Biochemist: The target is a spore coat protein from Bacillales: MLLPSTDTGLLTSHLEAHDGLISTVKMHLKEVENPFLHHLLSVKLKTMQSHVSVMLEMIDPDKNDFSEVPPLEELSNSTSSEEKKQKAATEMEIHLALQAKATTQSMAMDNFISALKMKNPEVKTAHVEMALQQMQLLKEVTTFLKENEAEVTPFSNPDEQRKVLEHFRHMRRE

The starting minibinder is: GRRRRRRRRGGFTEEELQELQDLFNEKAADYNQKYQQLLAQPDSPERQKQLDDLNATFRDDSSSFQAFMADARAELQ

Modelled complex:
């Protein structure tokens, strides 16, 4: 089907963002050993991949329709949370979860904005569903952080701060 | 002095939030249609599981949407 130019432009922007974020989450999954965080990031990855699949159908001019957004994979918080909590999250894993929280929130907001700006009614409604799935992931990442961050200090570590300082010190040299 | 604002902070006007509410109401109508289609089928354990899954999904969607709307309205002030 042919789309309004606005809708094609917004879909292109979403696809570009998903390309980068999918690569990032794949990288993070290689470093995560906490089983609860690993599952959350795996569901986030599969969710982004499912949204890409639906968006590719939307933009295909030779298709007359696109698939409904698939249901979000079950996050299983209540049934397996006791077993997953046996392994405390590392400081690095907490930072990865904070990044996942920020990116999931940003993607939810971007999807709501697209639902407002897009013209095709079915594409608009699909972006509301995509936004709501991101909101559900956001809730679960936030719950993970609360369960692992109840008394955690929000300070970064000196090595991270030192790396940032050294990388950008050149801007103050003169 | 009055400083120039680039774009409203928080991202959404009341008109935009109303449009999002209307879109969510379309999802609610679709949910109700799917629910009624399942009720028209013979009672079975499979039908009951599908009804339970549909209700859980819509409840989660509704909760997430209301949380988003509450946050977005608080930013409007």
């Amino acid at each position: 089907m042919l789309l309004p130019s606005t809708d094609t432009g917004l879909l292109t922007s979403h696809l570009e963002a998903h390309d980068g974020l999918i690569s990032t989450v794949k990288m993070h999954l290689k470093e995560v050993e906490n089983p609860f965080l690993h599952h959350l990031l795996s569901v986030k990855l599969k969710t982004m991949q499912s949204h890409v699949s639906v968006m590719l159908e939307m933009i295909d001019p030779d298709k007359n329709d696109f698939s409904e957004v698939p249901p979000l994979e079950e996050l299983s918080n209540s049934t397996s949370s006791e077993e997953k909590k046996q392994k405390a999250a590392t400081e690095m894993e907490i930072h990865l979860a904070l990044q996942a929280k920020a990116t999931t929130q940003s993607m939810a907001m971007d999807n709501f904005i697209s639902a407002l700006k897009m013209k095709n009614p079915e594409v608009k409604t699909a972006h509301v569903e995509m936004a709501l799935q991101q909101m559900q992931l956001l809730k679960e990442v936030t719950t993970f952080l609360k369960e692992n961050e109840a008394e955690v200090t929000p300070f970064s570590n000196p090595d991270e701060q030192r790396k940032v300082l050294e990388h950008f010190r050149h801007m103050r040299r003169e | 002095g009055r400083r120039r604002r680039r774009r409203r902070r928080g991202g959404f006007t009341e008109e935009e939030l109303q449009e999002l509410q209307d879109l969510f109401n379309e999802k609610a109508a679709d949910y109700n249609q799917k629910y009624q289609q399942l009720l028209a089928q013979p009672d079975s354990p499979e039908r009951q599981k599908q009804l339970d899954d549909l209700n859980a999904t819509f409840r989660d969607d509704s909760s997430s949407f209301q949380a988003f709307m509450a946050d977005a309205r608080a930013e409007l002030q």

Structural biologist: Every structure here, and every gain, loss or tie, is computed rather than measured.

Biochemist: Were the binder to carry leucine 20 to valine, lysine 34 to valine, phenylalanine 65 to isoleucine and phenylalanine 68 to leucine, how would it fare?

Structural biologist: Likely far worse than the start, our first baseline. Originally, binder Leu20, Phe65 and Phe68 cover target Met109, Phe112, Leu116 and Leu132 between them, while binder Lys34 pairs with target Glu68. The variant has no reliable placement, perhaps because smaller side chains underfill that hydrophobic surface.

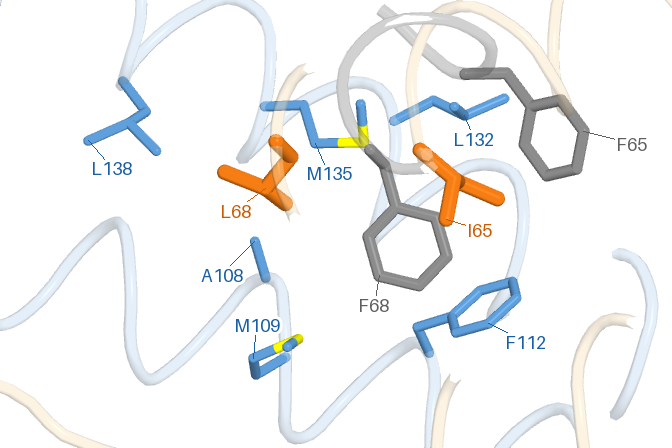
Phenylalanine 68 to leucine and phenylalanine 65 to isoleucine near target Phe112 and Leu132, with old side chains gray, new ones orange and target residues blue. Throughout, dashed lines are the polar contacts of just the one model drawn; the text goes by what most predictions agree on, which may be fewer bonds.

Biochemist: Could arginine 7 to glycine and alanine 56 to arginine boost binding?

Structural biologist: Yes, they likely do, and they become the baseline. Loop position 7 makes no lasting contact either way, and binder Phe12 loses target Met109. Arg56, in the second helix, forms a salt bridge to target Glu74 that alanine cannot, plausibly explaining the gain.

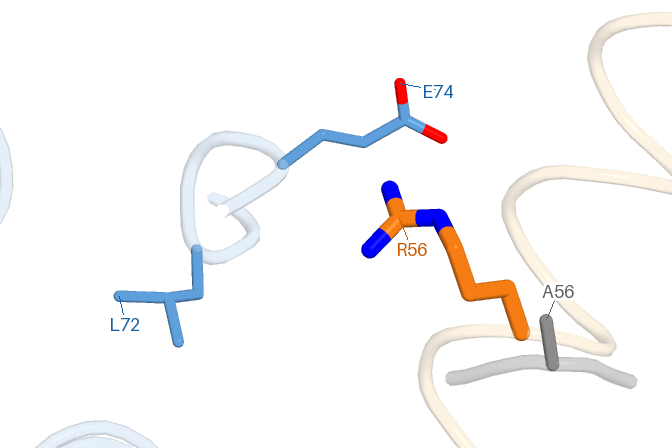
Alanine 56 to arginine beside target Leu72 and Glu74.

Biochemist: After phenylalanine 12 to isoleucine and lysine 27 to aspartate, does binding go down?

Structural biologist: No, it is predicted to stay level, so the baseline stands. The binder sits differently, though. Position 12 leaves target Phe112, Ile113 and Leu116 and only grazes Val128. Position 27 trades its salt bridge with target Glu129, which aspartate would repel, for Met109 and Ile113.

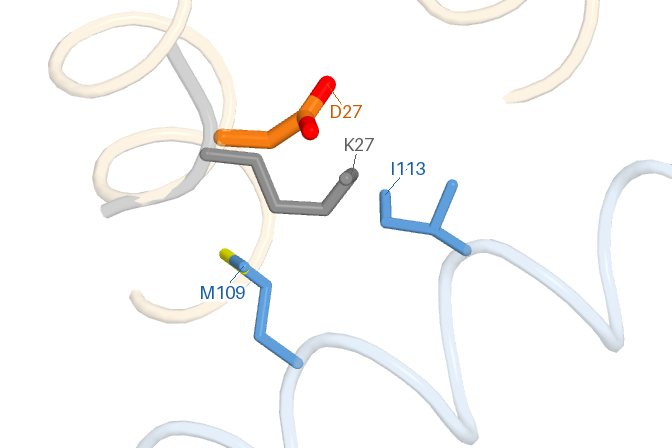
Lysine 27 to aspartate near target Met109 and Ile113, with the old binder laid onto the new pose.

Biochemist: How would phenylalanine 12 to leucine, leucine 23 to tyrosine, lysine 27 to histidine and aspartate 60 to serine compare?

Structural biologist: Likely far worse, with no dependable pose. Baseline Leu23, in the first helix, nestles against target Ala115, Lys124 and Val128, where tyrosine may be too bulky. Binder Asp60's hydrogen bond to target Gln136 is also at stake.

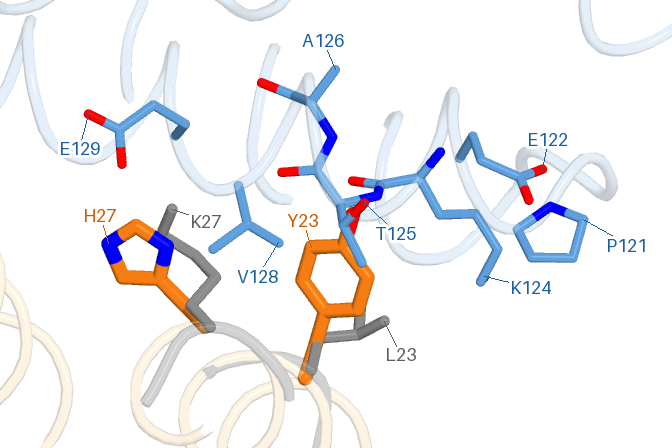
Leucine 23 to tyrosine and lysine 27 to histidine near target Val128 and Glu129, on the earlier pose.

Biochemist: Could phenylalanine 12 to leucine, glutamate 16 to valine, arginine 56 to tyrosine and phenylalanine 65 to isoleucine strengthen binding?

Structural biologist: No, predicted binding falls sharply, and no clear arrangement emerges. The binder gives up the charge facing target Glu74 and alters three residues lying on hydrophobic side chains, including target Leu116 and Leu132. Any of these could matter.

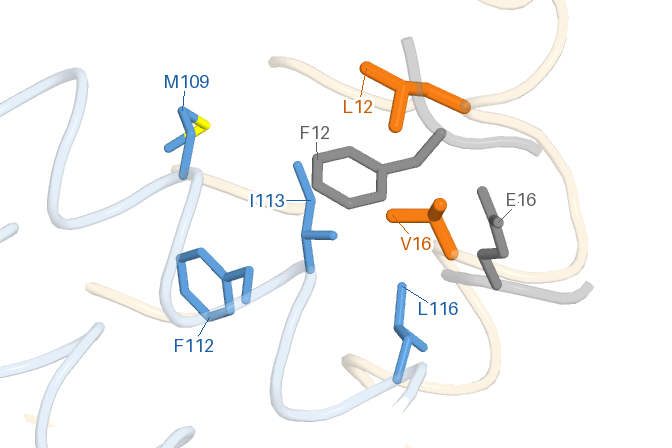
Phenylalanine 12 to leucine and glutamate 16 to valine near target Phe112 and Leu116, on the earlier pose.

Biochemist: Do lysine 34 to tyrosine and phenylalanine 68 to tyrosine weaken binding?

Structural biologist: Yes, greatly, in the prediction. Binder Tyr34 loses the salt bridge to target Glu68. In a shifted pose, binder Tyr68 keeps target Phe112 but exchanges Met109 for Leu116, Lys124 and Val128. Its hydroxyl may suit the original nonpolar site poorly.

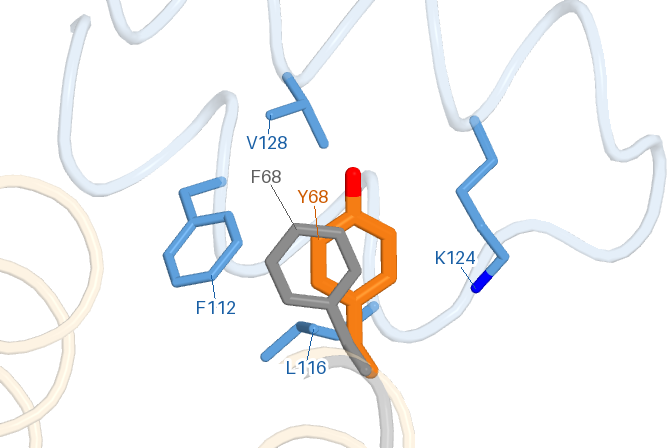
Phenylalanine 68 to tyrosine near target Phe112 and Val128, with the old binder laid onto the new pose.

Biochemist: Were the binder to carry aspartate 60 to tyrosine and phenylalanine 68 to glycine, where would it stand?

Structural biologist: Likely far below the baseline, without a settled position. Glycine removes the ring covering target Met109 and Phe112 and tends to destabilize helices. Tyrosine also replaces the carboxylate bonded to target Gln136.

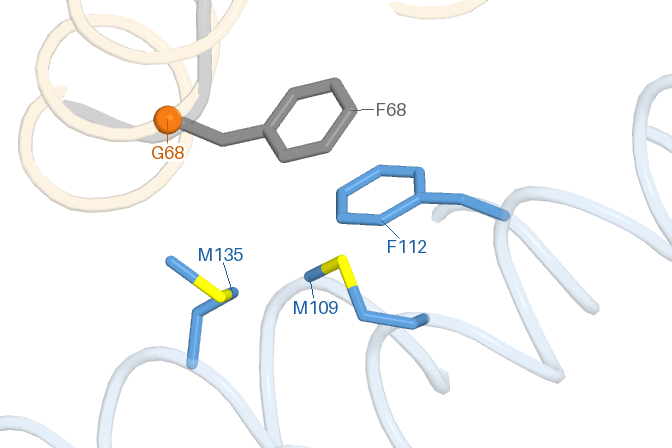
Phenylalanine 68 to glycine near target Met109, Phe112 and Met135, on the earlier pose.

Biochemist: Could leucine 23 to lysine, aspartate 60 to valine, aspartate 61 to leucine and serine 63 to aspartate improve binding?

Structural biologist: No, a large drop is expected, and the placement is uncertain. Binder Ser63 has no regular partner, and Leu61 would remove an acid near target Glu129. But Lys23 would bring positive charge beside target Lys124, and Val60 cannot keep the side-chain bond to target Gln136.

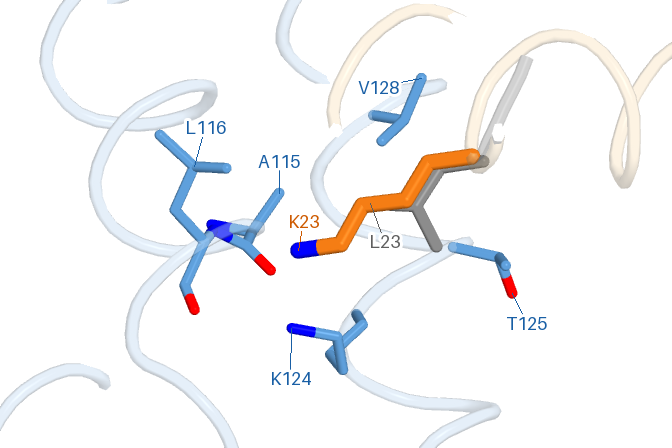
Leucine 23 to lysine near target Ala115, Lys124 and Val128, on the earlier pose.

Biochemist: With aspartate 61 to tyrosine and phenylalanine 65 to tyrosine, does binding fall?

Structural biologist: No, it likely stays level, and neither is kept. Binder Asp61 touches target Leu132 but sits near the like-charged Glu129. Tyr61 instead hydrogen bonds to target Glu129 and Gln133 and lies against Leu132 and Gln136. Binder Tyr31 also bonds to Glu129, binder Tyr65 stays on Leu132, and binder Lys27 loses target Val128. The richer contacts leave the tie unexplained.

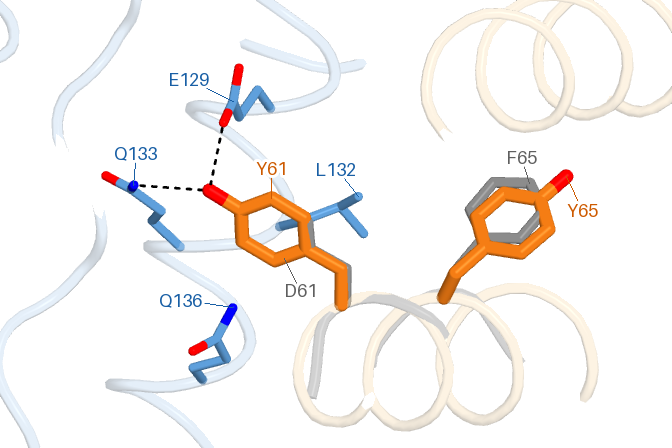
Aspartate 61 to tyrosine and phenylalanine 65 to tyrosine beside target Glu129, Leu132 and Gln133.

Biochemist: How would a binder with leucine 23 to valine and aspartate 61 to tryptophan fare?

Structural biologist: Likely far worse. Val23 trades target Ala115 for Thr125. Trp61 rests on target Glu129 and Leu132 without tyrosine's hydrogen bonds, and binder Lys27 loses its packing on target Val128 and Glu129. Valine's shorter reach and poorer helix preference may contribute.

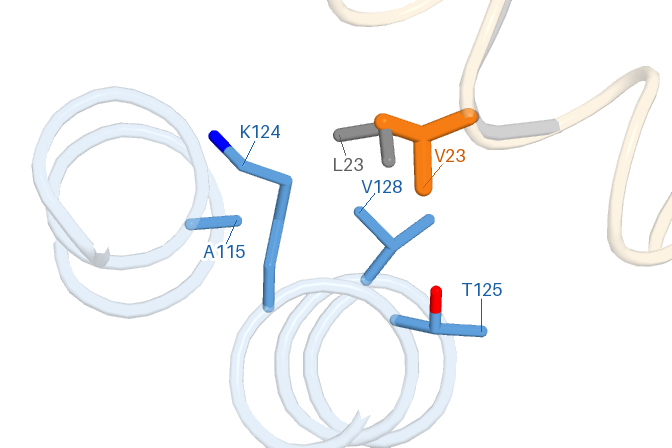
Leucine 23 to valine among target Ala115, Lys124, Thr125 and Val128.

Biochemist: Could lysine 34 to leucine, aspartate 60 to serine, aspartate 61 to threonine and phenylalanine 65 to threonine boost binding?

Structural biologist: No, they likely reduce it greatly. The links to target Glu68 and Gln136 vanish and the binder repositions. Both threonines leave target Leu132, with Thr61 skimming Ile113 and Leu116 and Thr65 meeting Phe112. Small polar groups probably cover that leucine poorly.

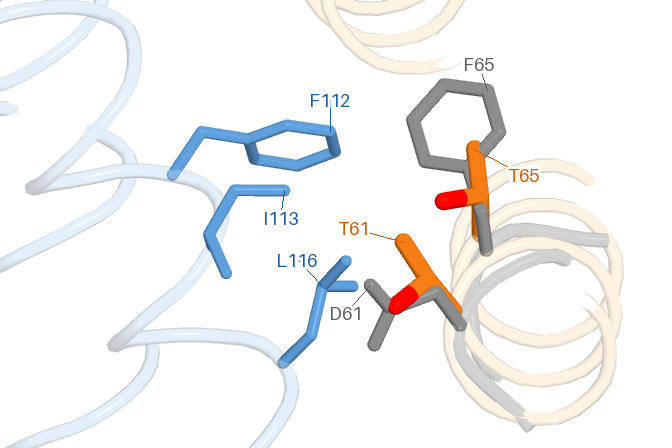
Aspartate 61 and phenylalanine 65 to threonine near target Phe112 and Ile113, with the old binder laid onto the new pose.

Biochemist: After phenylalanine 24 to tyrosine, glutamate 26 to leucine, arginine 56 to asparagine and aspartate 61 to glutamate, does binding drop?

Structural biologist: Yes, it is predicted to, in an altered pose. Position 24 moves from target Leu132 to Ile113, position 26 from the edge of target Thr125 to Gln105, and Glu61 only brushes the region around target Ile113. Neutral Asn56 loses the salt bridge to target Glu74, one possible cause.

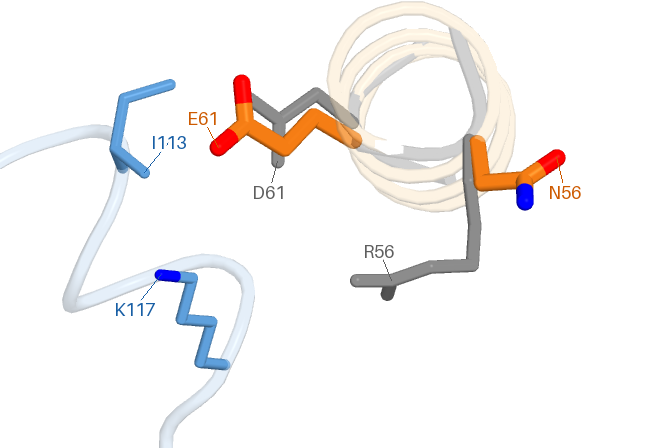
Aspartate 61 to glutamate and arginine 56 to asparagine, with target Ile113 and Lys117 and the old binder laid onto the new pose.

Biochemist: Were it to carry phenylalanine 12 to valine, glutamate 19 to tryptophan, aspartate 60 to asparagine and phenylalanine 68 to isoleucine, how would it compare?

Structural biologist: Likely far worse, with no trustworthy arrangement. Two rings bordering target Phe112 shrink together, and tryptophan cannot replace binder Glu19's salt bridge to target Lys124.

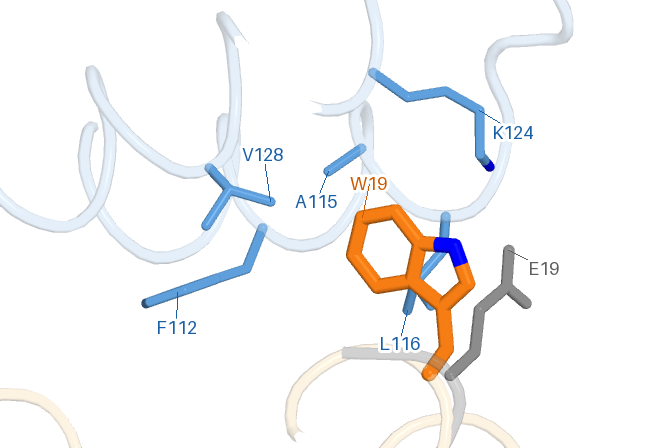
Glutamate 19 to tryptophan near target Leu116 and Lys124, on the earlier pose.

Biochemist: Could aspartate 60 to alanine, aspartate 61 to glutamine, serine 63 to alanine and serine 64 to aspartate help?

Structural biologist: No, they likely reduce binding. Gln61 hydrogen bonds to target Glu129, Asp64 pairs with target Lys139, and three binder phenylalanines gain contacts, while Ala63 stays free. Those gains may be outweighed as Ala60 loses target Gln136, and binder Lys27 and Arg56 lose packing on target Val128 and Glu74.

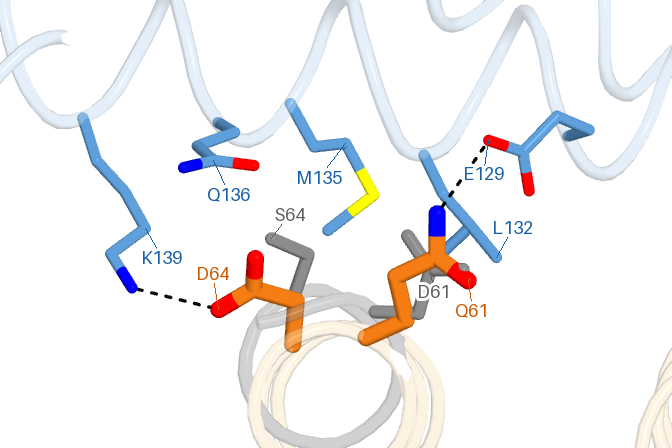
Aspartate 61 to glutamine and serine 64 to aspartate near target Glu129 and Lys139.

Biochemist: Do glutamate 16 to tyrosine and aspartate 60 to serine lower binding?

Structural biologist: Yes, steeply, according to the prediction, and the pose is unresolved. Tyrosine may crowd target Leu116, where binder Glu16 rests, and serine may fall short of target Gln136.

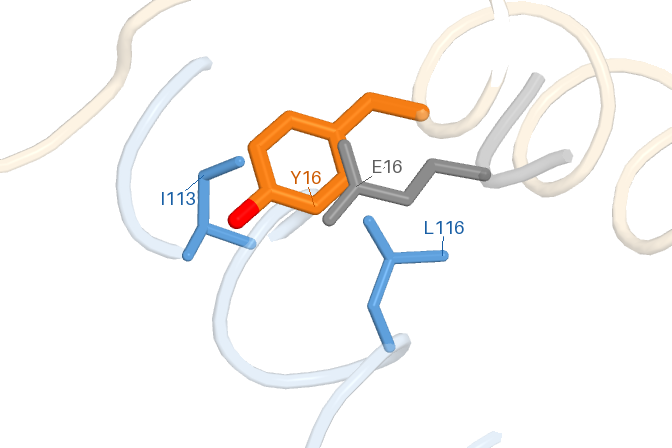
Glutamate 16 to tyrosine beside target Ile113 and Leu116.

Biochemist: How would glutamate 19 to leucine and aspartate 61 to glutamate fare?

Structural biologist: Likely on par with the baseline, which stays. The binder docks differently: position 19 leaves target Leu116 and Lys124 for Leu132, and position 61 leaves Leu132 for Ile113. New hydrophobic contact may offset the lost salt bridge.

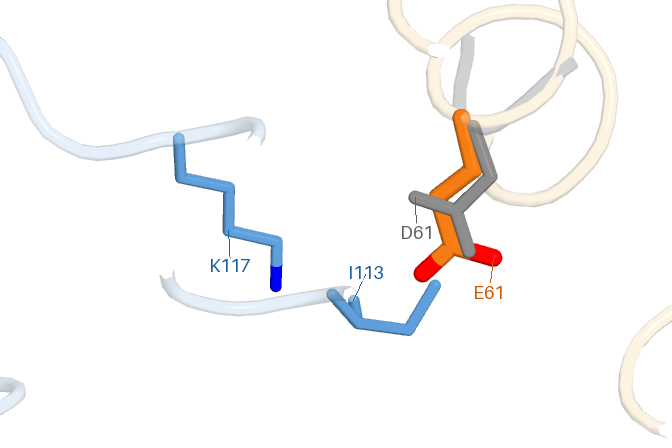
Aspartate 61 to glutamate near target Ile113 and Lys117, with the old binder laid onto the new pose.

Biochemist: Could arginine 8 to glycine, arginine 9 to phenylalanine, lysine 27 to isoleucine and serine 64 to valine boost binding?

Structural biologist: Yes, they likely do, giving a new baseline. Ile27 gives up the salt bridge but still lies against target Val128 and Glu129. Val64 sits on target Leu132, Met135 and Gln136, which serine only grazes. Neither loop position holds a steady contact, so better hydrophobic packing by the helices is a reasonable inference.

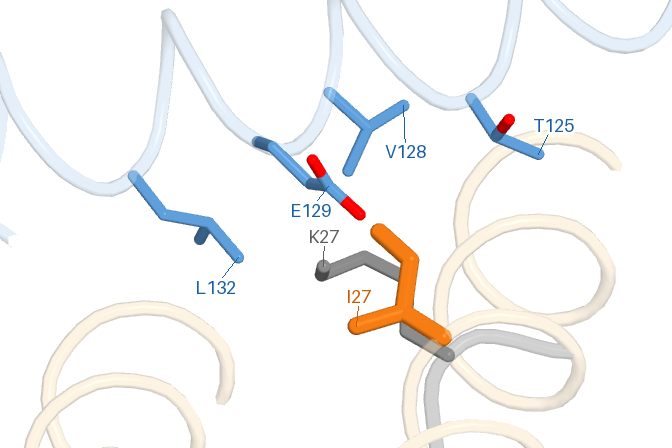
Lysine 27 to isoleucine beside target Val128, Glu129 and Leu132.

Biochemist: After aspartate 53 to leucine and aspartate 61 to tyrosine, does binding go down?

Structural biologist: No, it is predicted to rise, and both are kept. Leu53 removes an acid near target Glu74 and leans on Glu73 and Glu74, while binder Arg56 switches its salt bridge to Glu73. Position 61 trades a hydrogen bond with target Gln136 for bonds to Glu129 and Gln133. Binder Tyr31 again bonds to Glu129, and binder Thr57 reaches target Pro71. Tyr61 makes the same contacts in the tied ninth round, so the gain may depend on the mutations around it.

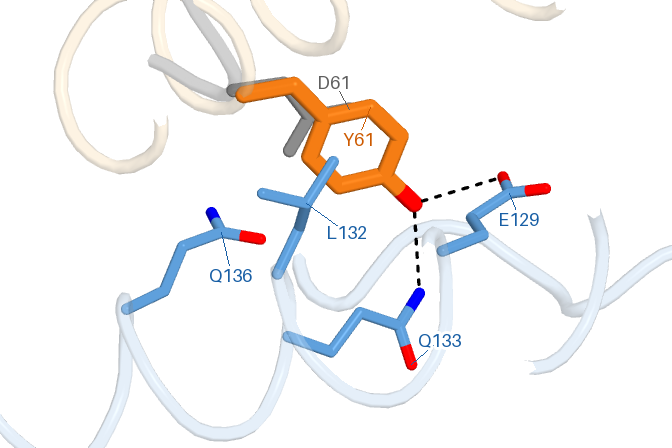
Aspartate 61 to tyrosine among target Glu129, Leu132, Gln133 and Gln136.

Biochemist: Which design is best overall?

Structural biologist: That one, combining rounds two, seventeen and eighteen. It is predicted to bind far better than the start, with a confidently modelled interface: GRRRRRGGFGGFTEEELQELQDLFNEIAADYNQKYQQLLAQPDSPERQKQLDLLNRTFRDYSSVFQAFMADARAELQ

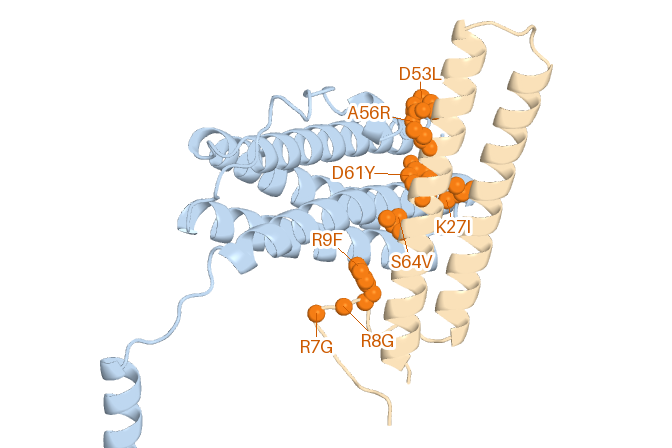
The final complex, with the target pale blue, the binder pale orange and side chains that differ from the start as orange spheres.

Biochemist: What does this target want from a binder?

Structural biologist: The predictions favor broad hydrophobic coverage. Binder Phe12, Leu20, Phe65 and Phe68 cover the target's Met109, Phe112, Ile113 and Leu116, while Leu23 and Ile27 cover Val128. Binder Phe24, Val64 and Phe65 surround target Leu132. In the final model, binder Phe9 also settles against target Met109, Met135 and Leu138, and Gly7's backbone bonds to target Gln105.

Around that core, they favor complementary charges: binder Glu19 for target Lys124, Lys34 for target Glu68, and Arg56 for target Glu73 or Glu74. At binder positions 53 and 61, which face acids, they favor leucine and a hydrogen-bonding tyrosine over aspartate.

They discourage shrinking the core side chains or replacing binder Leu23, Lys34, Asp60 or Phe68, since every variant doing so at those four is predicted to bind worse. Mutations always come in groups here, however, so each single-position preference remains an inference.